# Side-chain swaps in a minibinder against a Frankiaceae secreted protein

The binder covers a largely helical surface on its target, a secreted protein/lipoprotein from Frankiaceae. Polar side chains and small residues lie along this patch, together with tyrosines and a tryptophan from a nearby loop. The binder itself is an 88-residue miniprotein with both helices and strands.

Target sequence: MRLASAGVLITAVLTLAAGCDSGDGSQPAPTPSAANASAQPPASVSPTPTSPADVARRDAVAAYLGMWKAYAQASHTSDWQAPYLSQYAAGDALQVITGNLYADHYNGLVARGEPVNNPRVTSVASEKEPKSVMIEDCGDDRNWLQYRTDGSLLNSTPGASHRIVAEVRLHTDGKWRVTKYGIDSAGTCQ

Starting binder sequence: MEKEEIKKFRIRMERSNGEPVEFELPIPEDLLRMIAAAEDPERRAELLRIALAIAKKMFGGDPGLYEDAFENAGEIAEDVVRRYRESL

Predicted structure:
């Protein structure tokens, strides 16, 4: 485990996540003019997964996104002991998140907002009995910022998007959890 | 806001190259109580790795030392628990 000791305690914690592409054109034309109420979208936008690997891709992405939402929630009070973190993170990932939250707690820092993540699966191992999934993401933390006790912003220059690579594993309780992730320098993705 | 009490432990261990080393490991008391309360040695080692991650993040130091400490987390946890219980 390579631990960089120069934890610029920067809000690096806060820059651990953010998606760069959050609103993908969700609003074409709005409203049907009333005619037929049921012009509702089809019941299922996504097909039912047809293979174990498809289920693993879906579930691993959900755990990955769940981790960032859980981390953001804990960051609002810098609750390094938040029990829901371990539902989505384990191993090195949980260690990093907990260490970052403890440092923020000790320094009187809290965050507001949450990151935006745009993950994609890059591999599944194995296809027939999936146990691990690799994810690449472009994290955008422009709306996930740290504040001091007096309410002032810790870093007035929000970072750009960051490339994130993560490993998500199936655990013996049947849950997927992020076990490791790495974040590249700002500006490493679009 | 109240500061959490931190207990410090002087740890002796052997590095991956065989050399003995001694270092100070600060552990938040809440985490120390969790480590001491865990009955499973693997759970104690996991909690000790969290303590090591906190110490590294907060206080820095030699990265190679922390790598060696992570590998020895089980032995360190047992030593820390024993010493903590003796101090009560």
């Amino acid at each position: 485990m390579r631990l960089a000791s120069a934890g610029v305690l920067i809000t690096a914690v806060l820059t651990l996540a953010a998606g760069c592409d959050s609103g993908d054109g969700s609003q074409p034309a709005p409203t049907p003019s009333a005619a037929n109420a049921s012009a509702q979208p089809p019941a299922s936008v996504s097909p039912t997964p047809t293979s174990p690997a498809d289920v693993a891709r879906r579930d691993a992405v959900a755990a990955y996104l769940g981790m960032w939402k859980a981390y953001a929630q804990a960051s609002h009070t810098s609750d390094w002991q938040a029990p829901y973190l371990s539902q989505y993170a384990a191993g090195d990932a949980l260690q990093v998140i907990t260490g970052n939250l403890y440092a923020d707690h000790y320094n009187g820092l809290v965050a507001r907002g949450e990151p935006v993540n745009n993950p994609r699966v890059t591999s599944v191992a194995s296809e027939k009995e999936p146990k691990s999934v690799m994810i690449e993401d472009c994290g955008d933390d422009r709306n996930w910022l740290q504040y001091r006790t007096d309410g002032s912003l810790l870093n007035s220059t929000p970072g750009a998007s960051h490339r994130i690579v993560a490993e998500v594993r199936l655990h013996t309780d049947g849950k997927w959890r992020v076990t490791k992730y790495g974040i590249d320098s700002a500006g490493t993705c679009q | 806001m109240e500061k959490e009490e931190i207990k410090k432990f002087r740890i002796r261990m052997e590095r991956s190259n065989g050399e003995p080393v001694e270092f100070e490991l600060p552990i938040p008391e809440d985490l120390l109580r969790m480590i001491a309360a865990a009955e499973d040695p693997e759970r104690r080692a996991e909690l000790l790795r969290i303590a090591l991650a906190i110490a590294k993040k907060m206080f820095g130091g030699d990265p190679g030392l922390y790598e060696d400490a992570f590998e020895n987390a089980g032995e360190i946890a047992e030593d820390v628990v024993r010493r903590y219980r003796e101090s009560l």

All structures and outcomes here are computed: a predicted interface decides how each variant ranks, and nothing is measured in an assay.

In the starting model, the binder's second helix lays I50, A53, I54, K57 and M58 along the target stretch from Q95 to Y106. Binder P28, in the second strand, meets target Y102, while D30 and L31 of the first helix rest on target W80. Each variant makes one swap in the best design so far, called the incumbent, and is compared with it.

## K57F

Binder K57, in the second helix, lies against target G99, N100 and A103 and forms a hydrogen bond to N100. With phenylalanine in its place, the variant ranks worse, and the starting design remains the incumbent. The binder adopts a different pose, with F57 against target Q95 and G99. The ring cannot reproduce the lysine's side-chain hydrogen bonding, which suggests that this position needs a polar tip as well as a hydrocarbon stem.

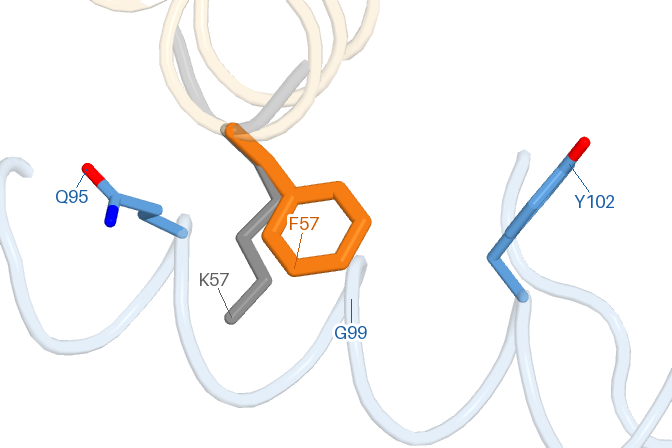
K57F near target Q95, G99 and Y102, with the old binder laid onto the new pose, the old side chain in gray, the new one in orange and target residues in blue. Only one of the repeated predictions is pictured each time, with dashes for its possible hydrogen bonds; the discussion ignores those that don't recur across predictions.

## D30G

This swap removes the side chain of D30, which rests on target W80 from the binder's first helix. The modelled interface deteriorates, so the aspartate stays. In a shifted pose, G30 only grazes target Q81. Lost packing is a plausible cause, and the flexibility of glycine may also loosen the helix.

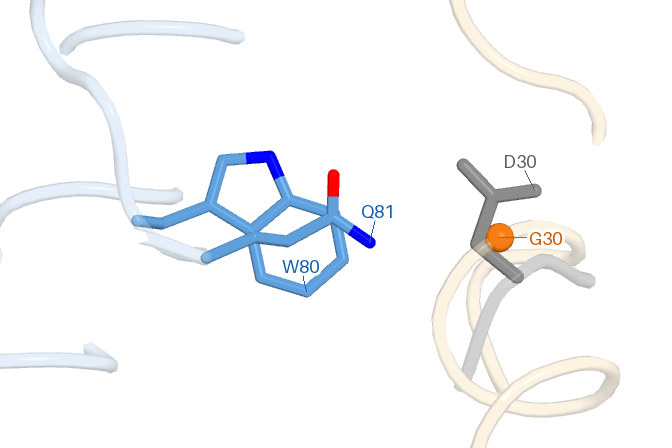
D30G, shown with target W80 and Q81.

## E4R

E4 sits in a loop near the binder's N terminus, in marginal contact with target W80, Y102 and H105. Arginine reverses its charge and lengthens its reach. The variant ranks far better and becomes the incumbent.

R4 packs against target Y106, and the pose shifts. Binder D30 now lies against target Y102 and forms a hydrogen bond to it, while binder R49 gains contact with target Q95. In exchange, binder L31 and A53 lose their packing on target W80 and Q95, respectively, and binder K57 loses its hydrogen bond to target N100. Arginine's long chain and flat, cationic end suit an aromatic neighbour, which may explain part of the gain. The wider rearrangement could matter as much.

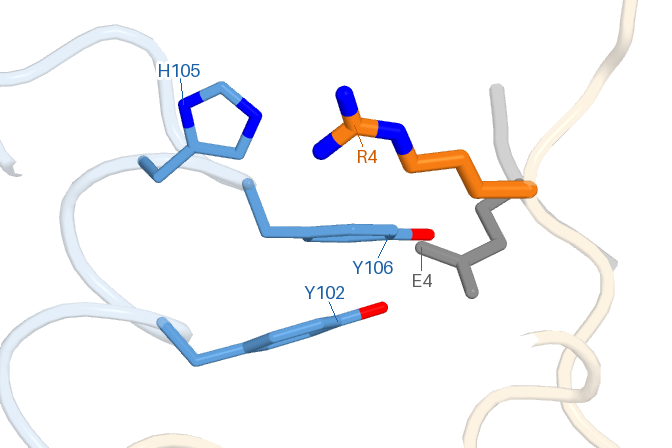
E4R with target Y102, H105 and Y106, the old binder superposed on the new pose.

## M58I

In the incumbent, M58 of the second helix contacts target A103 and Y106. Swapping it for isoleucine makes the modelled interface deteriorate sharply, and methionine is retained. The variant cannot be placed on the target with confidence, so it offers no contacts to interpret. Both residues are hydrophobic, which points to shape: the shorter, β-branched isoleucine may fail to reach where the flexible methionine does.

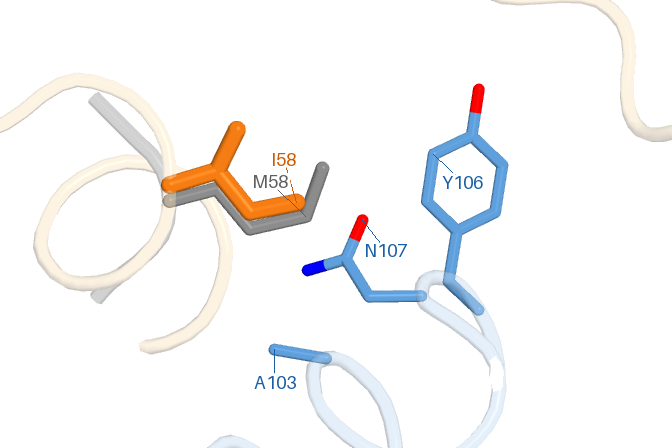
M58I beside target A103, Y106 and N107.

## L48M

Binder L48 also belongs to the second helix, but it makes no consistent contact with the target. The methionine variant ranks far worse and is set aside. The pose shifts, although M48 likewise finds no stable partner on the target. Contacts at this position do not explain the result; altered packing within the binder is one possibility.

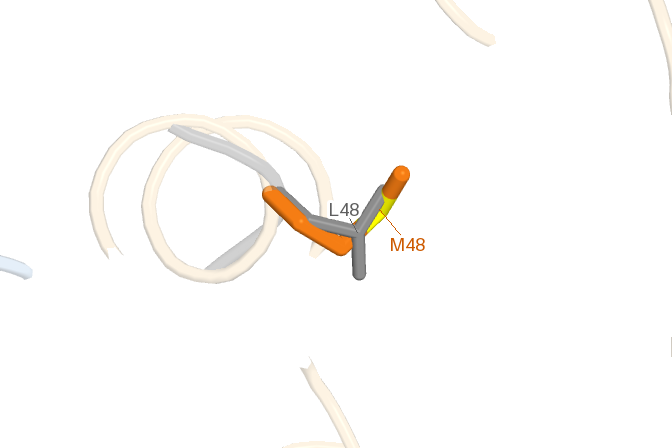
L48M, with the old binder laid onto the new pose and no target residue near enough to draw.

## R49N

R49, in the binder's second helix, lies against target Q95. Asparagine keeps the position polar but shortens it and removes the charge. The modelled interface deteriorates greatly, leaving the incumbent unchanged. No reliable pose emerges. Asparagine may be too short to reach Q95, and it is also less favorable in a helix than arginine.

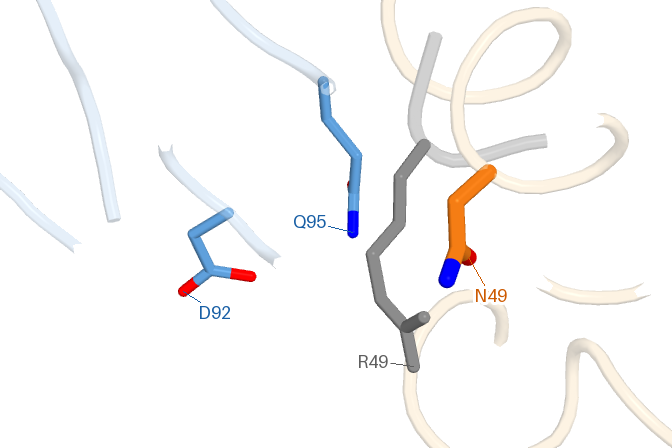
R49N, shown with target D92 and Q95.

## R49P

Here the same arginine, the neighbour of target Q95, is replaced by proline. This variant ranks far worse, and R49 stays. The prediction does not settle on a binding arrangement. Proline lacks both arginine's reach and the backbone amide hydrogen that a helix uses, so it probably disturbs the second helix as well as forfeiting the contact.

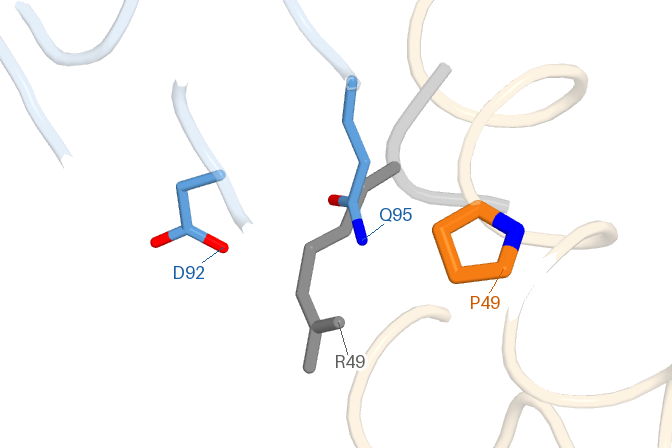
R49P, shown with target D92 and Q95.

## A53G

Binder A53, in the second helix, makes only light contact with target Q95, V96, G99 and N100. Glycine removes its methyl group. The result is a large deterioration of the modelled interface, and the swap is dropped. Where the variant would sit is uncertain. The methyl group may fill useful space between the helices, or alanine may matter mainly because it stabilizes a helix much better than glycine does.

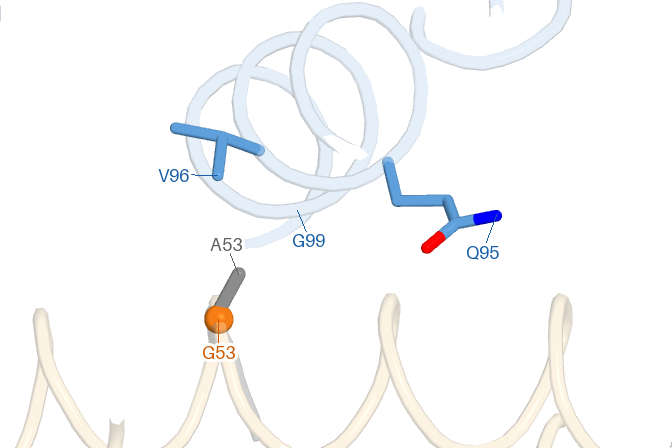
A53G near target Q95, V96 and G99, with the variant laid onto the earlier design's pose.

## K56I

K56, on the binder's second helix, has no persistent contact with the target. With isoleucine there, the design ranks far worse, so the incumbent holds. I56 has no steady partner either, and the pose shifts. Direct contacts offer no explanation, although exchanging a charged residue for a branched hydrophobic one could change how this helix is presented.

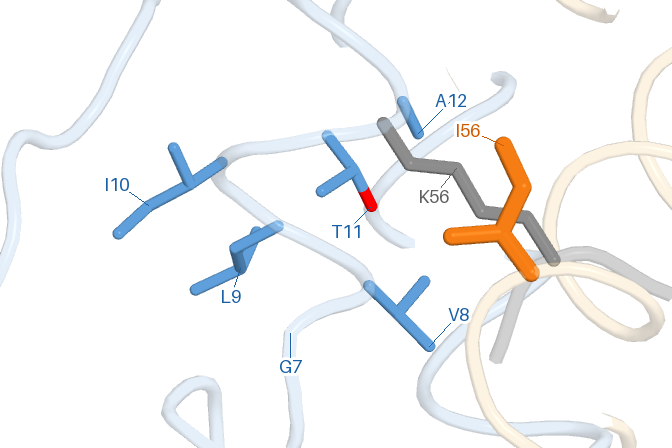
K56I, shown with target G7, V8, L9, I10, T11 and A12.

## R49Y

Tyrosine replaces binder R49, putting an aromatic ring where a flexible chain meets target Q95. The modelled interface deteriorates severely, and arginine is kept. The variant yields no trustworthy placement. Since asparagine, proline and tyrosine all fare badly, bulk alone seems insufficient. The position may depend on arginine's combination of length, flexibility and positive charge, properties that these swaps do not separate.

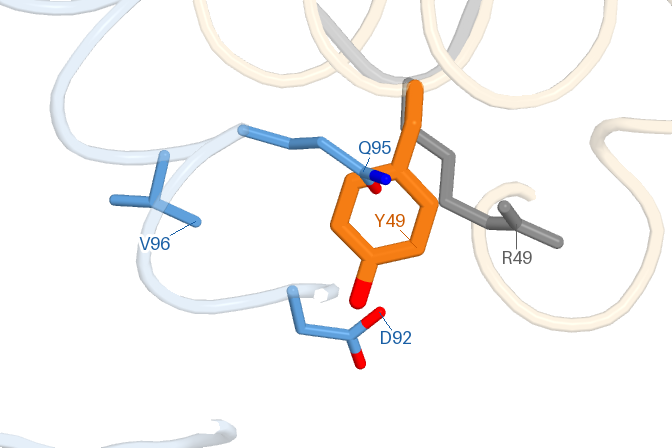
R49Y near target D92, Q95 and V96, with the variant superposed on the earlier design's pose.

## D30F

In the incumbent, binder D30 both packs against target Y102 and forms a hydrogen bond to it. The phenylalanine variant ranks far worse and is not carried forward. The binder takes up a different pose, in which F30 contacts target W80 and T98. That packing apparently does not compensate for the arrangement it replaces. Glycine and phenylalanine, though tested in different incumbents, together suggest that a short polar side chain suits this site.

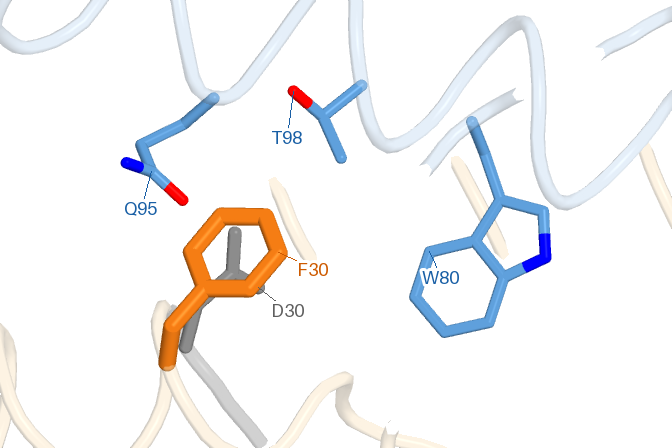
D30F with target W80, Q95 and T98, the old binder laid onto the new pose.

## I54A

I54 projects from the binder's second helix onto target G99 and Y102. Alanine trims it to a methyl group. The modelled interface improves greatly, and the design carrying E4R+I54A becomes the incumbent.

A54 keeps the contact with target G99 but gives up Y102. Elsewhere, binder P28 gains packing on target Y106, and binder L31 on target W80 and Y102. Because G99 has no side chain, another helix can approach the target closely at this point. A likely reading is that isoleucine acts as a spacer, whereas alanine lets other parts of the binder settle against the aromatic residues.

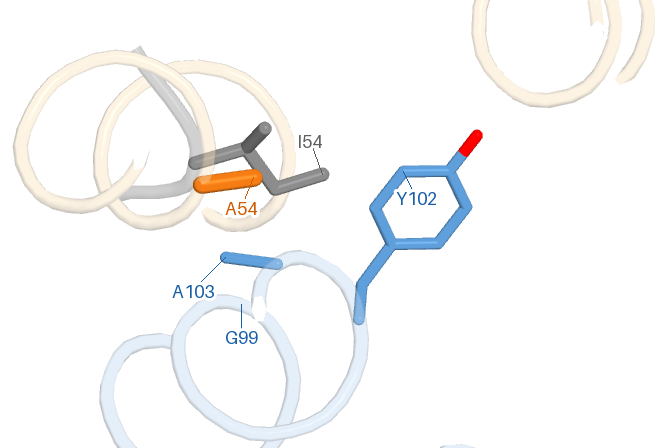
I54A beside target G99, Y102 and A103.

## K3E

Binder K3, in the N-terminal loop, rests against target Y106 in the new incumbent. Reversing its charge with glutamate leaves the ranking about the same, and the swap is not adopted. E3 has no lasting target contact, but its neighbour R4 gains packing on Y106. The loop thus appears able to cover this tyrosine through either position.

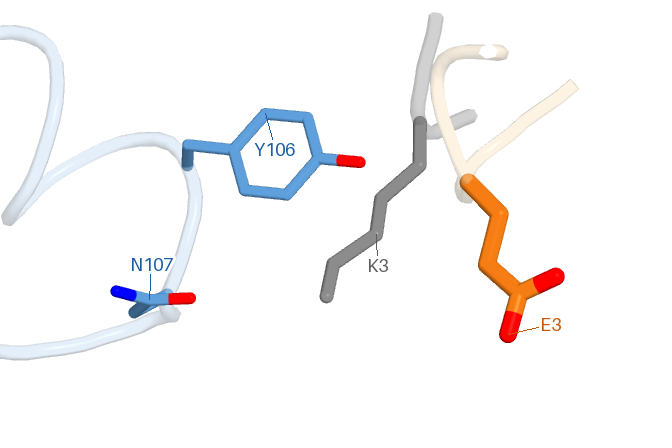
K3E, shown with target Y106 and N107.

## K57P

Binder K57 now lies against target N100 and A103 and forms a salt bridge with target D104. When proline takes its place, the variant ranks far worse, and the incumbent stands. No dependable pose is predicted. Proline cannot form the salt bridge and probably distorts the second helix. Like phenylalanine, it also lacks the flexible stem and polar end that seem useful here.

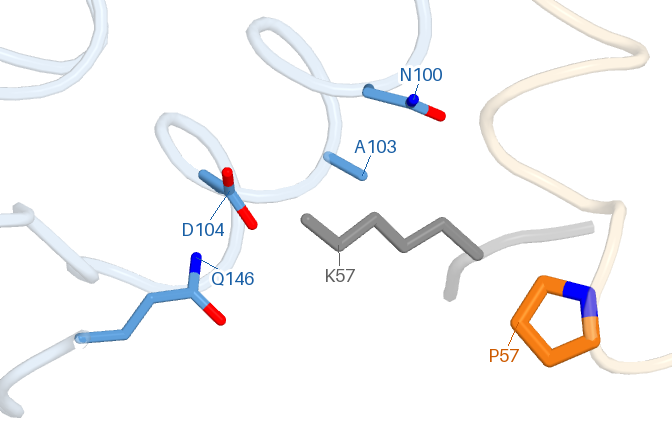
K57P near target N100, A103, D104 and Q146, with the variant laid onto the earlier design's pose.

## I50V

I50, in the binder's second helix, contacts target Q95 and T98. Valine is one carbon smaller and has the same β-branching. The modelled interface is essentially unchanged, so the incumbent keeps isoleucine. V50 touches the same target residues, suggesting that the extra carbon contributes little.

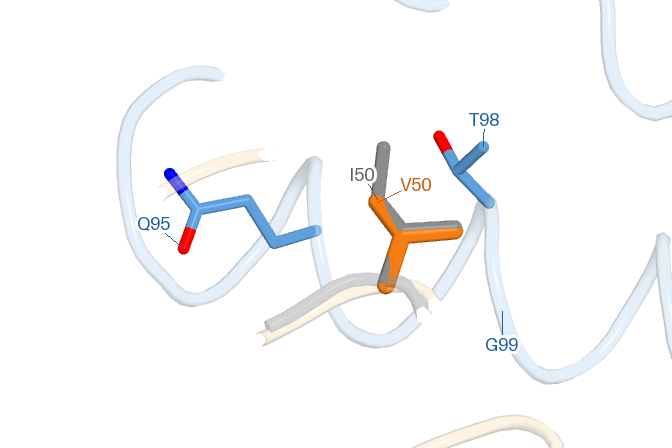
I50V beside target Q95, T98 and G99.

## E46Q

Binder E46 meets target Q95 from a point earlier in the second helix. Glutamine preserves its size while removing its charge. The variant ranks about level with the incumbent, which is retained. Q46 still lies against Q95, so this contact probably depends more on shape than on negative charge.

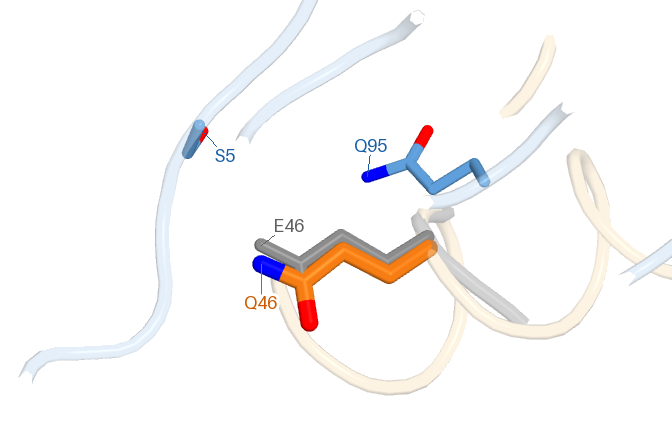
E46Q, shown with target S5 and Q95.

## E4R+I54A

The best design of the series carries E4R+I54A. It ranks far better than the start, and its interface is predicted with confidence.

Final binder sequence: MEKREIKKFRIRMERSNGEPVEFELPIPEDLLRMIAAAEDPERRAELLRIALAAAKKMFGGDPGLYEDAFENAGEIAEDVVRRYRESL

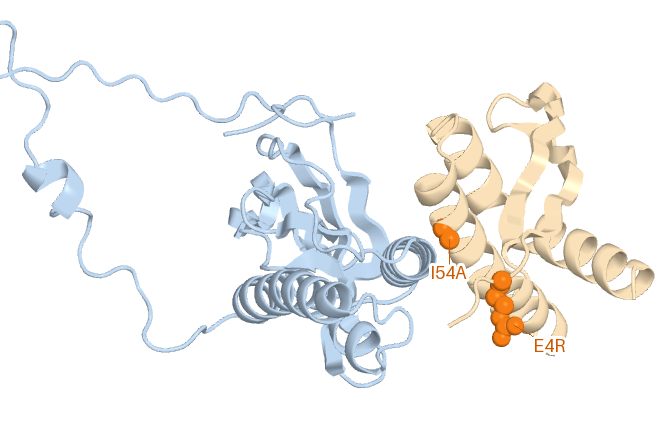
The whole final complex, with the target in pale blue, the binder in pale orange and the side chains changed by E4R+I54A as orange spheres.

The predictions favor a binder helix that lies close to the target around G99, with alanine at binder positions 53 and 54. Small size has a limit, since glycine at 53 ranks far worse. Longer side chains flank this centre: binder R49 reaches target Q95, K57 pairs with target D104, and the flexible M58 covers target A103 and Y106. Position 50 accepts isoleucine or valine against target Q95 and T98, and position 46 accepts glutamate or glutamine.

Around the target's aromatic residues, the models favor arginine over glutamate at binder position 4, whose backbone forms a hydrogen bond to target Y106 in the final complex, and aspartate at position 30, which forms one to target Y102. Binder I6, P28, L31 and M34 supply nonpolar packing across target W80, Y102 and Y106, while binder F70 meets target D92 and V96, although no swap tests these positions.

The predictions disfavor proline or glycine at the tested sites of the second helix, aromatic replacements at 30, 49 and 57, and the shorter side chains tried at 30, 49 and 58. They also favor keeping L48 and K56, where swaps greatly weaken the modelled interface even though neither residue has a steady contact with the target.